User: RsfS, a bacterial ribosomal silencing factor, presents a site where hydrophobic side chains lie among acidic groups and exposed backbone. How can a nanobody cover the greasy parts while satisfying the polar ones?

Target: MPSTPKPLSQPRTRKRATSTPAHALAAQAVDAVLDKKAVDVVVMDMRDVSGVADFFVICTGESDRQIKAVAEAVREQVREASGELPWHTEGLDHLQWVLLDYVDVVVHVFEAEKRAFYDLERLWGDAPSEPVPEGGRAADIALLRRASAAETAG

Starting nanobody: QVQLVESGGGLVQAGGSLRLSCAASGRTIFIAAIGWFRRAPGKEREFVATILWPNGSAFYTDSVKGRFTISRDHAKNTVSLQMNSLRPEDTAVYYCAAVFVGNDPRRESEYGYWGQGTRVTVSA

Backbone model:
């Protein structure tokens, strides 16, 4: 036999079964990257400009070690807060651009040079974006409250 | 995972034009760039053009600058190569290839996903 059979697991549907709202998931990710002192943290609302996600969370780490710690903190803290795990993660080999894909939310942890090179914010300049203010947290980001306000319609 | 399929190759006279298309399927958020490479008969594969998926910046080998234009369409998950002013030395099998997040799109060895190729023949 040219290959070793692996135990067959049931295929999981790729459709989202989670009930975690995208705004909440993005907020958890924002607070996680801030806990590890990521800089230049920005939230982009992708819902009207892209079919790939509801929000991007973009940040910069100043070293390989910090980039790894930031990515690990996102994974750990999002799991603890909502039970969500990334569908897929890329970039852990080089720690220059790490992408954690939660389907509705995509977290980008960059080193500064690669962030400038790819310039995600420029290409989707029509997407609303909001930086986390100095000393702020996810709760300070108006973009992460907009769907919640609309849904509760007071 | 990502799959790439090229189309649009064919026979054209020197001075003519062709438009190649590369359709990407799968979860394309992980793509950092999609590029075109070509292999002429008896030669090694060479870089032609690449486009950064997130920002649309394009890079070209010197011999095609001004004649070829690479572009992308996010809605269709496609990359196109418009080839104008074709010369017999542009005759080759053209491959699209993708490099994933964390890898360098300026290095051919880091492109991890490749299409099957589409043949372009430019007659004198």
């Amino acid at each position: 036999m040219p290959s070793t059979p692996k135990p067959l697991s049931q295929p999981r549907t790729r459709k989202r079964a989670t009930s975690t709202p995208a705004h909440a998931l993005a907020a958890q990710a924002v607070d996680a990257v801030l806990d590890k002192k990521a800089v230049d943290v920005v939230v982009m609302d992708m819902r009207d400009v892209s079919g790939v996600a509801d929000f991007f969370v973009i940040c910069t780490g100043e070293s390989d070690r910090q980039i790894k710690a930031v990515a690990e903190a996102v994974r750990e803290q999002v799991r603890e807060a909502s039970g969500e795990l990334p569908w897929h993660t890329e970039g852990l080999d080089h720690l220059q651009w790490v992408l954690l894909d939660y389907v509705d939310v995509v977290v980008h942890v960059f080193e500064a040079e690669k962030r400038a090179f790819y310039d995600l914010e420029r290409l989707w300049g029509d997407a609303p974006s909001e930086p986390v203010p100095e000393g702020g947290r996810a709760a300070d980001i108006a973009l992460l409250r907009r769907a919640s306000a609309a849904e509760t319609a007071g | 995972q990502v799959q790439l399929v090229e189309s649009g190759g064919g026979l054209v006279q020197a001075g003519g034009s062709l438009r190649l298309s590369c359709a990407a399927s799968g979860r394309t958020i992980f793509i950092a760039a999609i590029g075109w490479f070509r292999r002429a008969p008896g030669k090694e594969r060479e870089f032609v053009a690449t486009i950064l998926w997130p920002n649309g910046s394009a890079f070209y080998t010197d011999s095609v600058k001004g004649r070829f234009t690479i572009s992308r369409d996010h809605a269709k998950n496609t990359v196109s190569l418009q080839m104008n002013s074709l010369r017999p030395e542009d005759t080759a099998v053209y491959y699209c290839a993708a490099v994933f997040v964390g890898n360098d799109p300026r290095r051919e060895s880091e492109y991890g996903y490749w299409g099957q190729g589409t043949r372009v023949t430019v007659s004198a």

Model: Each nanobody mutant is compared with the baseline, the best design so far. All structures and binding changes here are computed, not measured. Numbering is sequential along each chain, not an antibody scheme.

User: Does the p.Asn55Thr + p.Asn103Trp mutant bind less or more avidly than the baseline?

Model: Far less avidly, by prediction. In CDR2, Asn55 hydrogen-bonds to the backbone of target Phe117 and Tyr118, while CDR3's Asn103 only grazes the target. The mutant has no reliable pose, and neither mutation can be blamed alone.

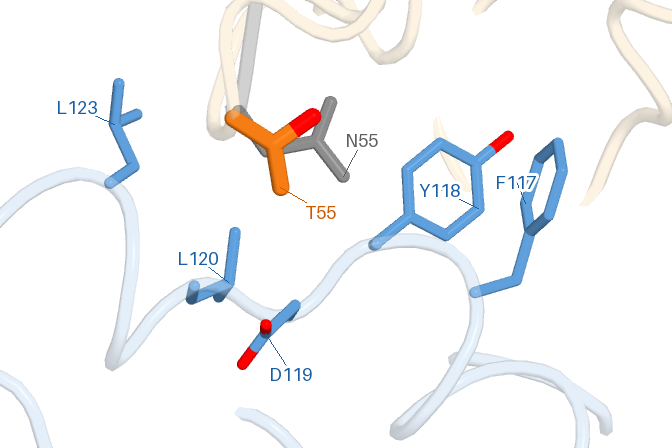
The p.Asn55Thr site, with the old side chain gray, the new one orange, and target residues including Phe117 and Tyr118 blue. Here and below, any dashes link polar atoms that lie close in one sampled model; the text goes by what most predictions agree on, which may be fewer bonds.

User: Does p.Phe30Leu gain or lose affinity?

Model: Neither; predicted affinity is about unchanged. Phe30 in CDR1 lies against target His88, Glu90, Leu99 and Asp101, whereas leucine keeps only His88. The ring apparently adds little on this partly acidic strand surface. The baseline stays.

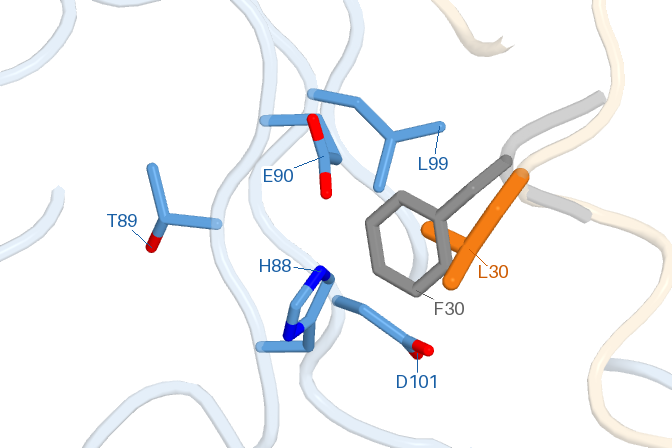
The p.Phe30Leu site with target His88, Glu90, Leu99 and Asp101.

User: Would p.Asn55Leu bind more weakly or more strongly?

Model: Much more weakly, the predictions say, with no dependable pose. Leucine is close to asparagine in size, but its side chain cannot hydrogen-bond, which suggests that the bonds to the target backbone matter.

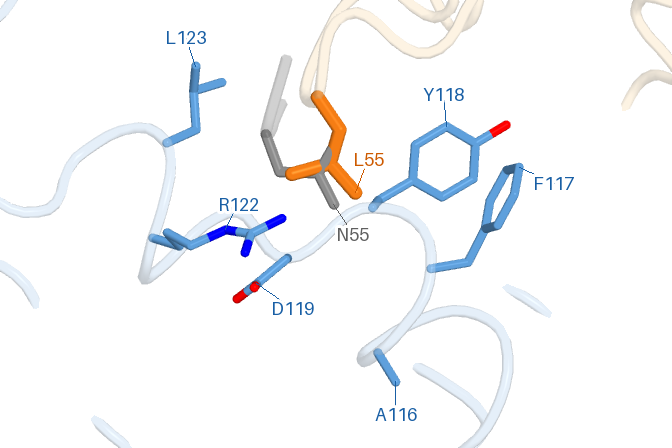
The p.Asn55Leu site with target Phe117, Tyr118 and Arg122.

User: Is p.Gly102Glu likely to hurt the interaction?

Model: Yes, it is predicted to hurt. The backbone of Gly102 in CDR3 hydrogen-bonds to target His94. The mutant cannot be placed confidently, so it is only an inference that this spot lacks room for a charged side chain or needs glycine's flexibility.

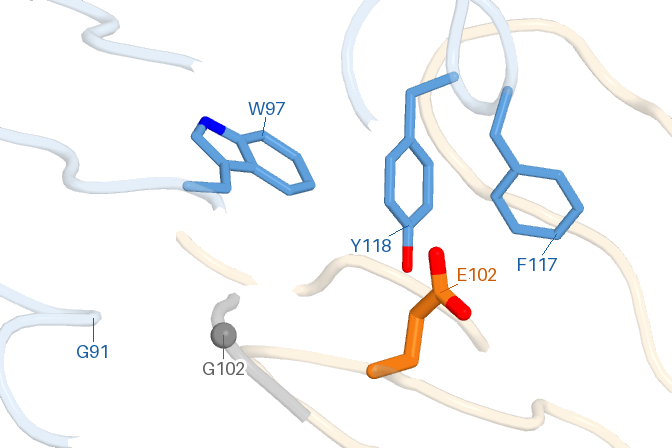
The p.Gly102Glu mutant laid onto the baseline pose, with target Gly91, Trp97 and Tyr118.

User: Would p.Ile29Val raise or lower binding?

Model: It raises predicted binding and becomes the baseline. Ile29 in CDR1 meets a hydrophobic patch formed by target Val52, Phe56 and Val106. Valine, one carbon smaller, keeps both target valines but loses Phe56. It may fit more comfortably, though the contacts alone do not explain the gain.

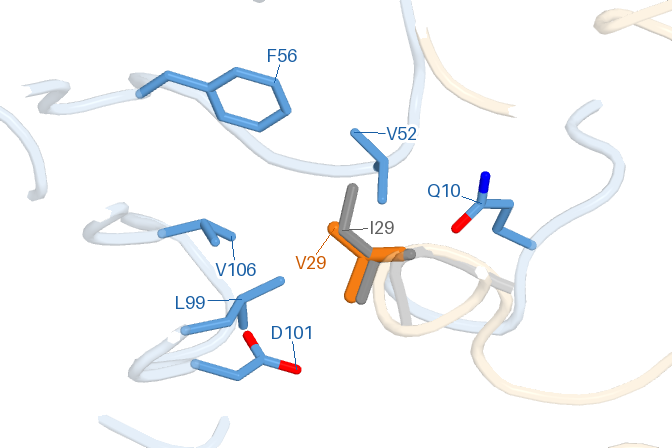
The p.Ile29Val site with target Val52, Phe56 and Val106.

User: What is your verdict on p.Val29Gln: help, hindrance or neither?

Model: A major hindrance to computed binding, leaving no trustworthy pose. Glutamine would bring a longer, polar side chain to target Val52 and Val106, probably shedding water without finding hydrogen bonds in return.

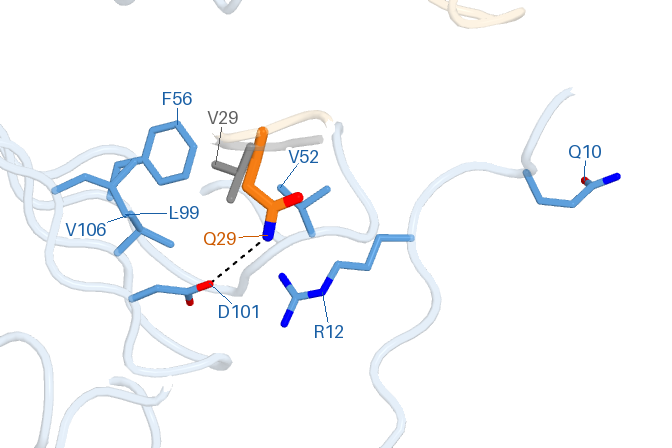
The p.Val29Gln site with target Val52, Phe56 and Val106.

User: Does p.Arg27Asn + p.Val29Met bind less or more avidly?

Model: Far less avidly in the model. Arg27 in CDR1 forms a salt bridge with target Asp101 and hydrogen-bonds to the backbone of target Val52 and Val103; the short, neutral asparagine holds no lasting contact. Binder Met29 keeps target Val52 but trades Val106 for Arg12, and framework His74 loses target Trp124. Losing the arginine is a plausible cause, but it is not tested alone.

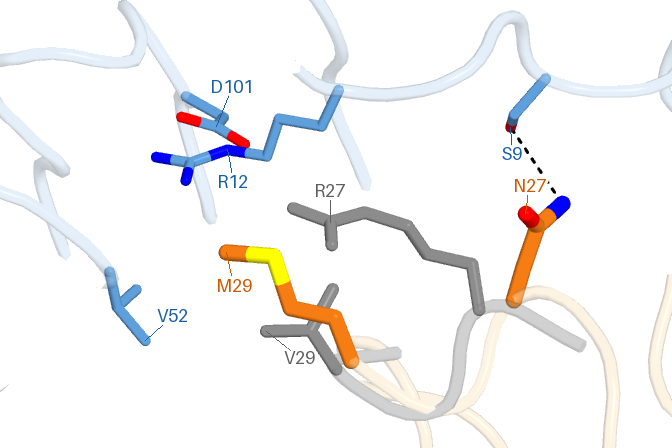
The p.Arg27Asn + p.Val29Met sites, with the old binder laid onto the new pose, near target Arg12, Val52 and Asp101.

User: Does p.Val29Gln + p.Val101Phe gain or lose affinity?

Model: It loses a great deal of predicted affinity and has no convincing pose. Val101 in CDR3 normally rests on target Glu90, Trp97 and Leu99. Phenylalanine might crowd them, but p.Val29Gln is already very damaging alone, so the ring's effect is unknown.

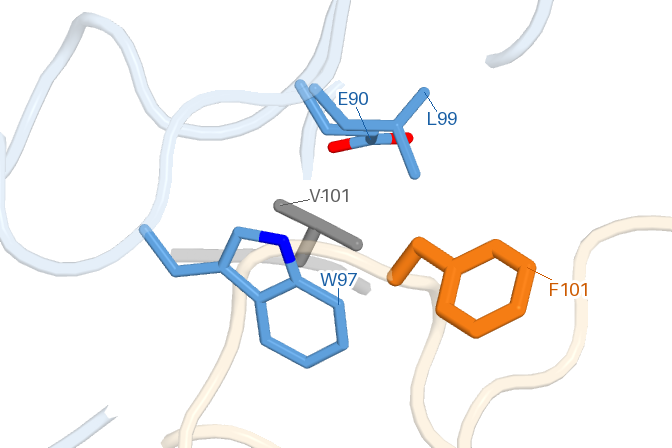
The p.Val101Phe site with target Glu90, Trp97 and Leu99.

User: Would p.Pro54Asn + p.Phe100Met bind more weakly or more strongly?

Model: Much more weakly, as modelled, and its placement is uncertain. Pro54 in CDR2 sits against target Tyr118 and Leu120, while Phe100 in CDR3 only brushes target Glu90. Replacing a rigid, nonpolar ring with an amide could loosen CDR2, although the two effects cannot be separated.

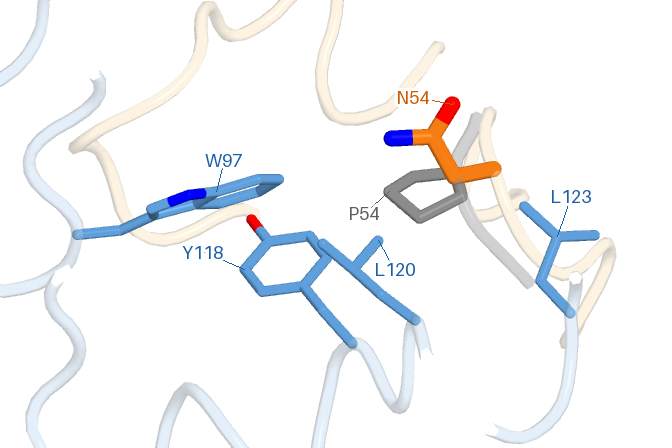
The p.Pro54Asn site with target Trp97, Tyr118 and Leu120.

User: Is p.Gly26Val + p.Pro54Phe likely to hurt?

Model: Yes, weaker binding is expected. Binder Phe54 reaches target Phe56, Trp97, Leu120 and Leu123 but gives up Tyr118. In CDR1, Val26 loses glycine's faint contact with target Gln10. Broader hydrophobic contact does not pay here, perhaps because replacing glycine or proline changes a loop's preferred shape.

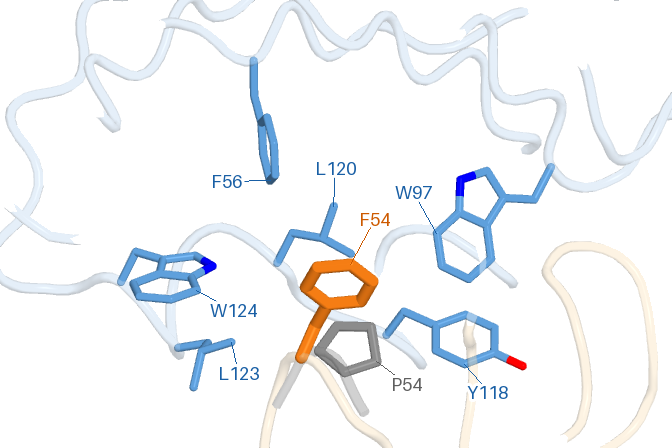
The p.Pro54Phe site with target Phe56, Trp97, Leu120 and Leu123.

User: Would p.Phe30Ser + p.Phe100Ala raise or lower binding?

Model: It raises computed binding, and both mutations join the baseline. Ser30 only skims the strand surface that phenylalanine covers, and Ala100 remains marginal at target Glu90. Meanwhile, binder Arg27 gains packing against target Asp101, binder Val29 against target Phe56, and binder Pro105 against target Tyr118. Removing bulk may let the loops settle closer, but the credit belongs to the pair.

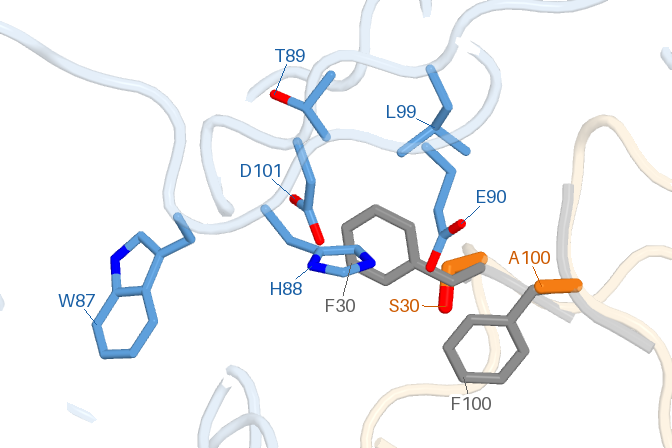
The p.Phe30Ser + p.Phe100Ala sites with target His88, Glu90, Leu99 and Asp101.

User: Is p.Asn103Gly a help, a hindrance or neither?

Model: Neither, by prediction, so the baseline keeps Asn103. That residue only grazes target His94 and Tyr118, and glycine grazes just Tyr118. Binder Gly102 regains a backbone hydrogen bond to target His94, with no evident net benefit.

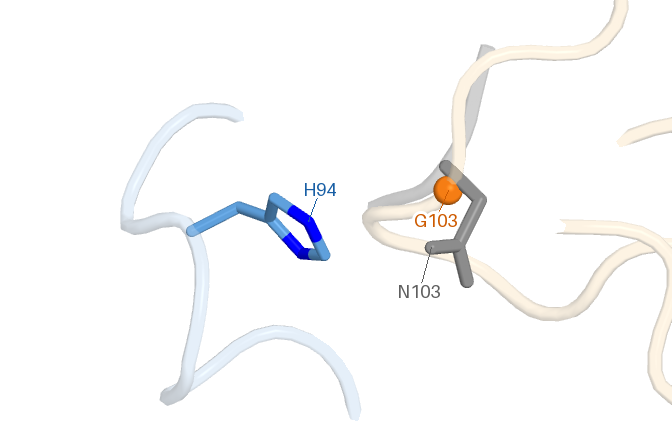
The p.Asn103Gly site with target His94.

User: Does p.Val101Tyr bind less or more avidly?

Model: Far less avidly, according to the prediction, and no reliable pose emerges. Valine fits against the target strands at Glu90, Trp97 and Leu99. Since this mutation stands alone, it suggests there is too little room for a large aromatic ring.

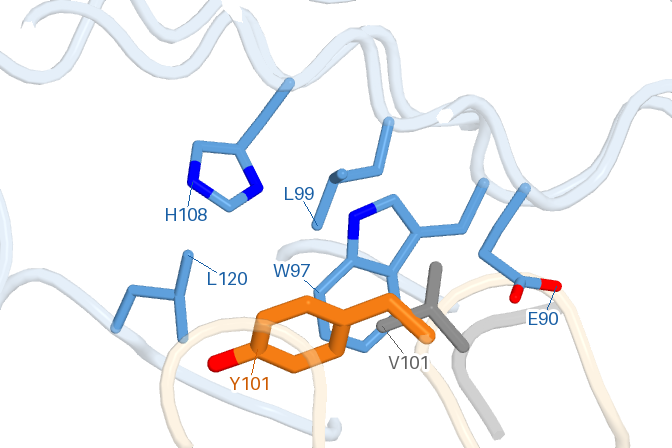
The p.Val101Tyr site with target Glu90, Trp97 and Leu99.

User: Does p.Trp53Arg + p.Tyr113Phe gain or lose affinity?

Model: It loses predicted affinity heavily. Binder position 53 in CDR2 scarcely reaches target Leu123 with either side chain, and position 113 in CDR3 has no stable contact. Binder Arg106 even ceases to sit near the like-charged target Lys114. The contacts do not explain the loss; the replaced residues may support the nanobody's own loops.

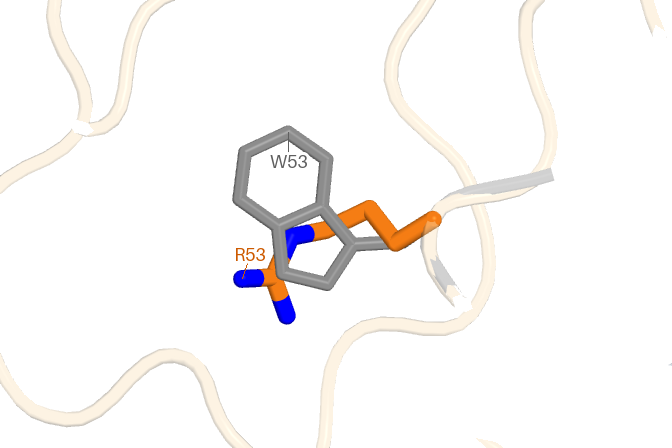
The p.Trp53Arg site, with no target residue close enough to draw.

User: Would p.Asn55Val + p.Tyr113Asn bind more weakly or more strongly?

Model: Much more weakly in the model. Binder Val55 still touches target Tyr118 but loses the backbone hydrogen bonds, while binder position 113 remains without steady contact. Binder Ser57 also loses its hydrogen bond to target Arg122, and binder Pro105 its contact with target Tyr118. This fits a need for Asn55, though the second mutation may contribute.

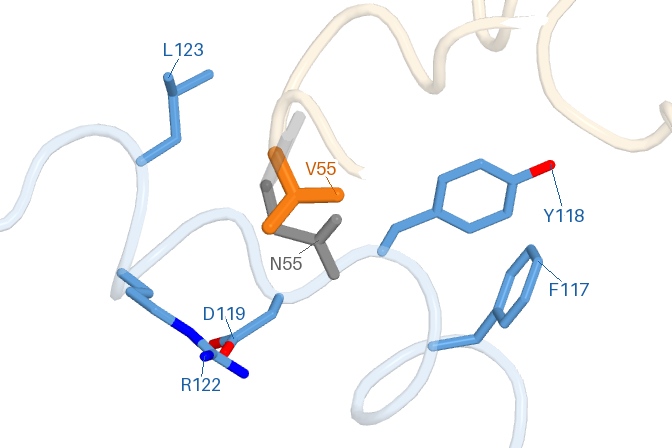
The p.Asn55Val site with target Phe117, Tyr118 and Arg122.

User: Is p.Ser57Lys + p.Arg106Phe likely to hurt?

Model: No, it is predicted to help, and both mutations enter the baseline. Arg106 in CDR3 puts positive charge near target Lys114, whereas phenylalanine lies against target Phe117. In CDR2, Lys57 gives up serine's hydrogen bond to target Arg122, and binder Pro105 loses target Tyr118. Exchanging repulsion for aromatic packing plausibly outweighs those losses, though neither mutation is tested alone.

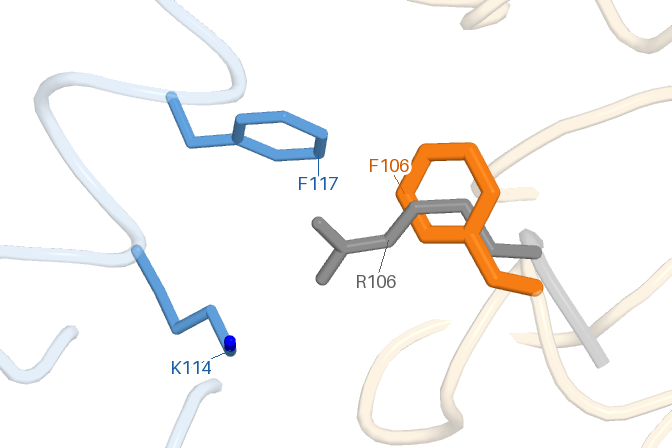
The p.Arg106Phe site with target Lys114 and Phe117.

User: Would p.Asn55Glu + p.Phe59Trp raise or lower binding?

Model: It lowers expected binding sharply. Trp59 in CDR2 meets target Phe117 as phenylalanine does. Binder Glu55 still touches target Tyr118 but loses the backbone hydrogen bonds and contact with target Arg122. A carboxylate cannot donate hydrogen bonds as an amide can, making it the likelier culprit.

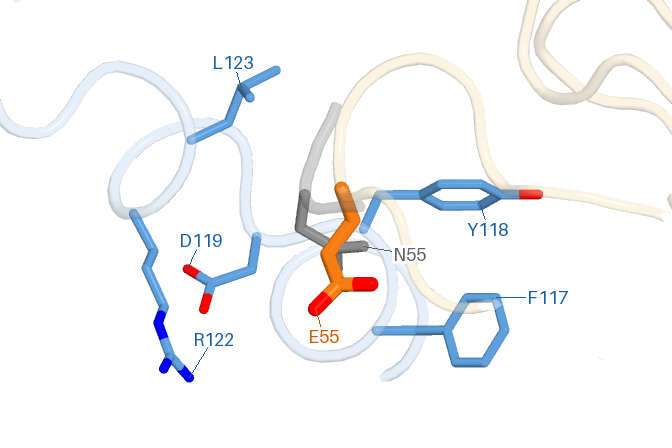
The p.Asn55Glu site with target Phe117, Tyr118 and Arg122.

User: Which design comes out best overall?

Model: The one carrying p.Ile29Val + p.Phe30Ser + p.Ser57Lys + p.Phe100Ala + p.Arg106Phe. It is predicted to bind far better than the start, with a confidently modelled interface.

Its sequence: QVQLVESGGGLVQAGGSLRLSCAASGRTVSIAAIGWFRRAPGKEREFVATILWPNGKAFYTDSVKGRFTISRDHAKNTVSLQMNSLRPEDTAVYYCAAVAVGNDPFRESEYGYWGQGTRVTVSA

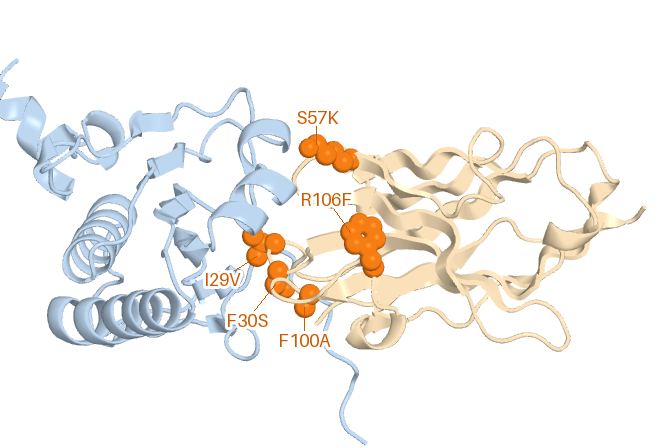
The whole final complex, with the target pale blue, the binder pale orange and side chains that differ from the start as orange spheres.

User: What does this target want from a binder?

Model: The predictions favor polar anchors combined with compact hydrophobic packing. Binder Arg27 pairs with target Asp101 and bonds to the backbone of target Val52 and Val103. Binder Asn55 bonds to the backbone of target Phe117 and Tyr118, and every mutant lacking it fares far worse.

For packing, they favor binder Val29 on target Val52, Phe56 and Val106, binder Val101 on target Trp97 and Leu99, and binder Pro54 on target Tyr118 and Leu120. Larger nonpolar groups suit the target helix at Phe117, which binder Leu52, Phe59 and Phe106 all contact. Small residues at binder positions 30 and 100 are favored together.

In the binder, the predictions argue against glutamine at 29, tyrosine at 101 and glutamate at 102. Less certainly, they disfavor positive charge beside target Lys114 and replacing binder Arg27, Trp53, Pro54 or Tyr113, since those changes appear only in pairs.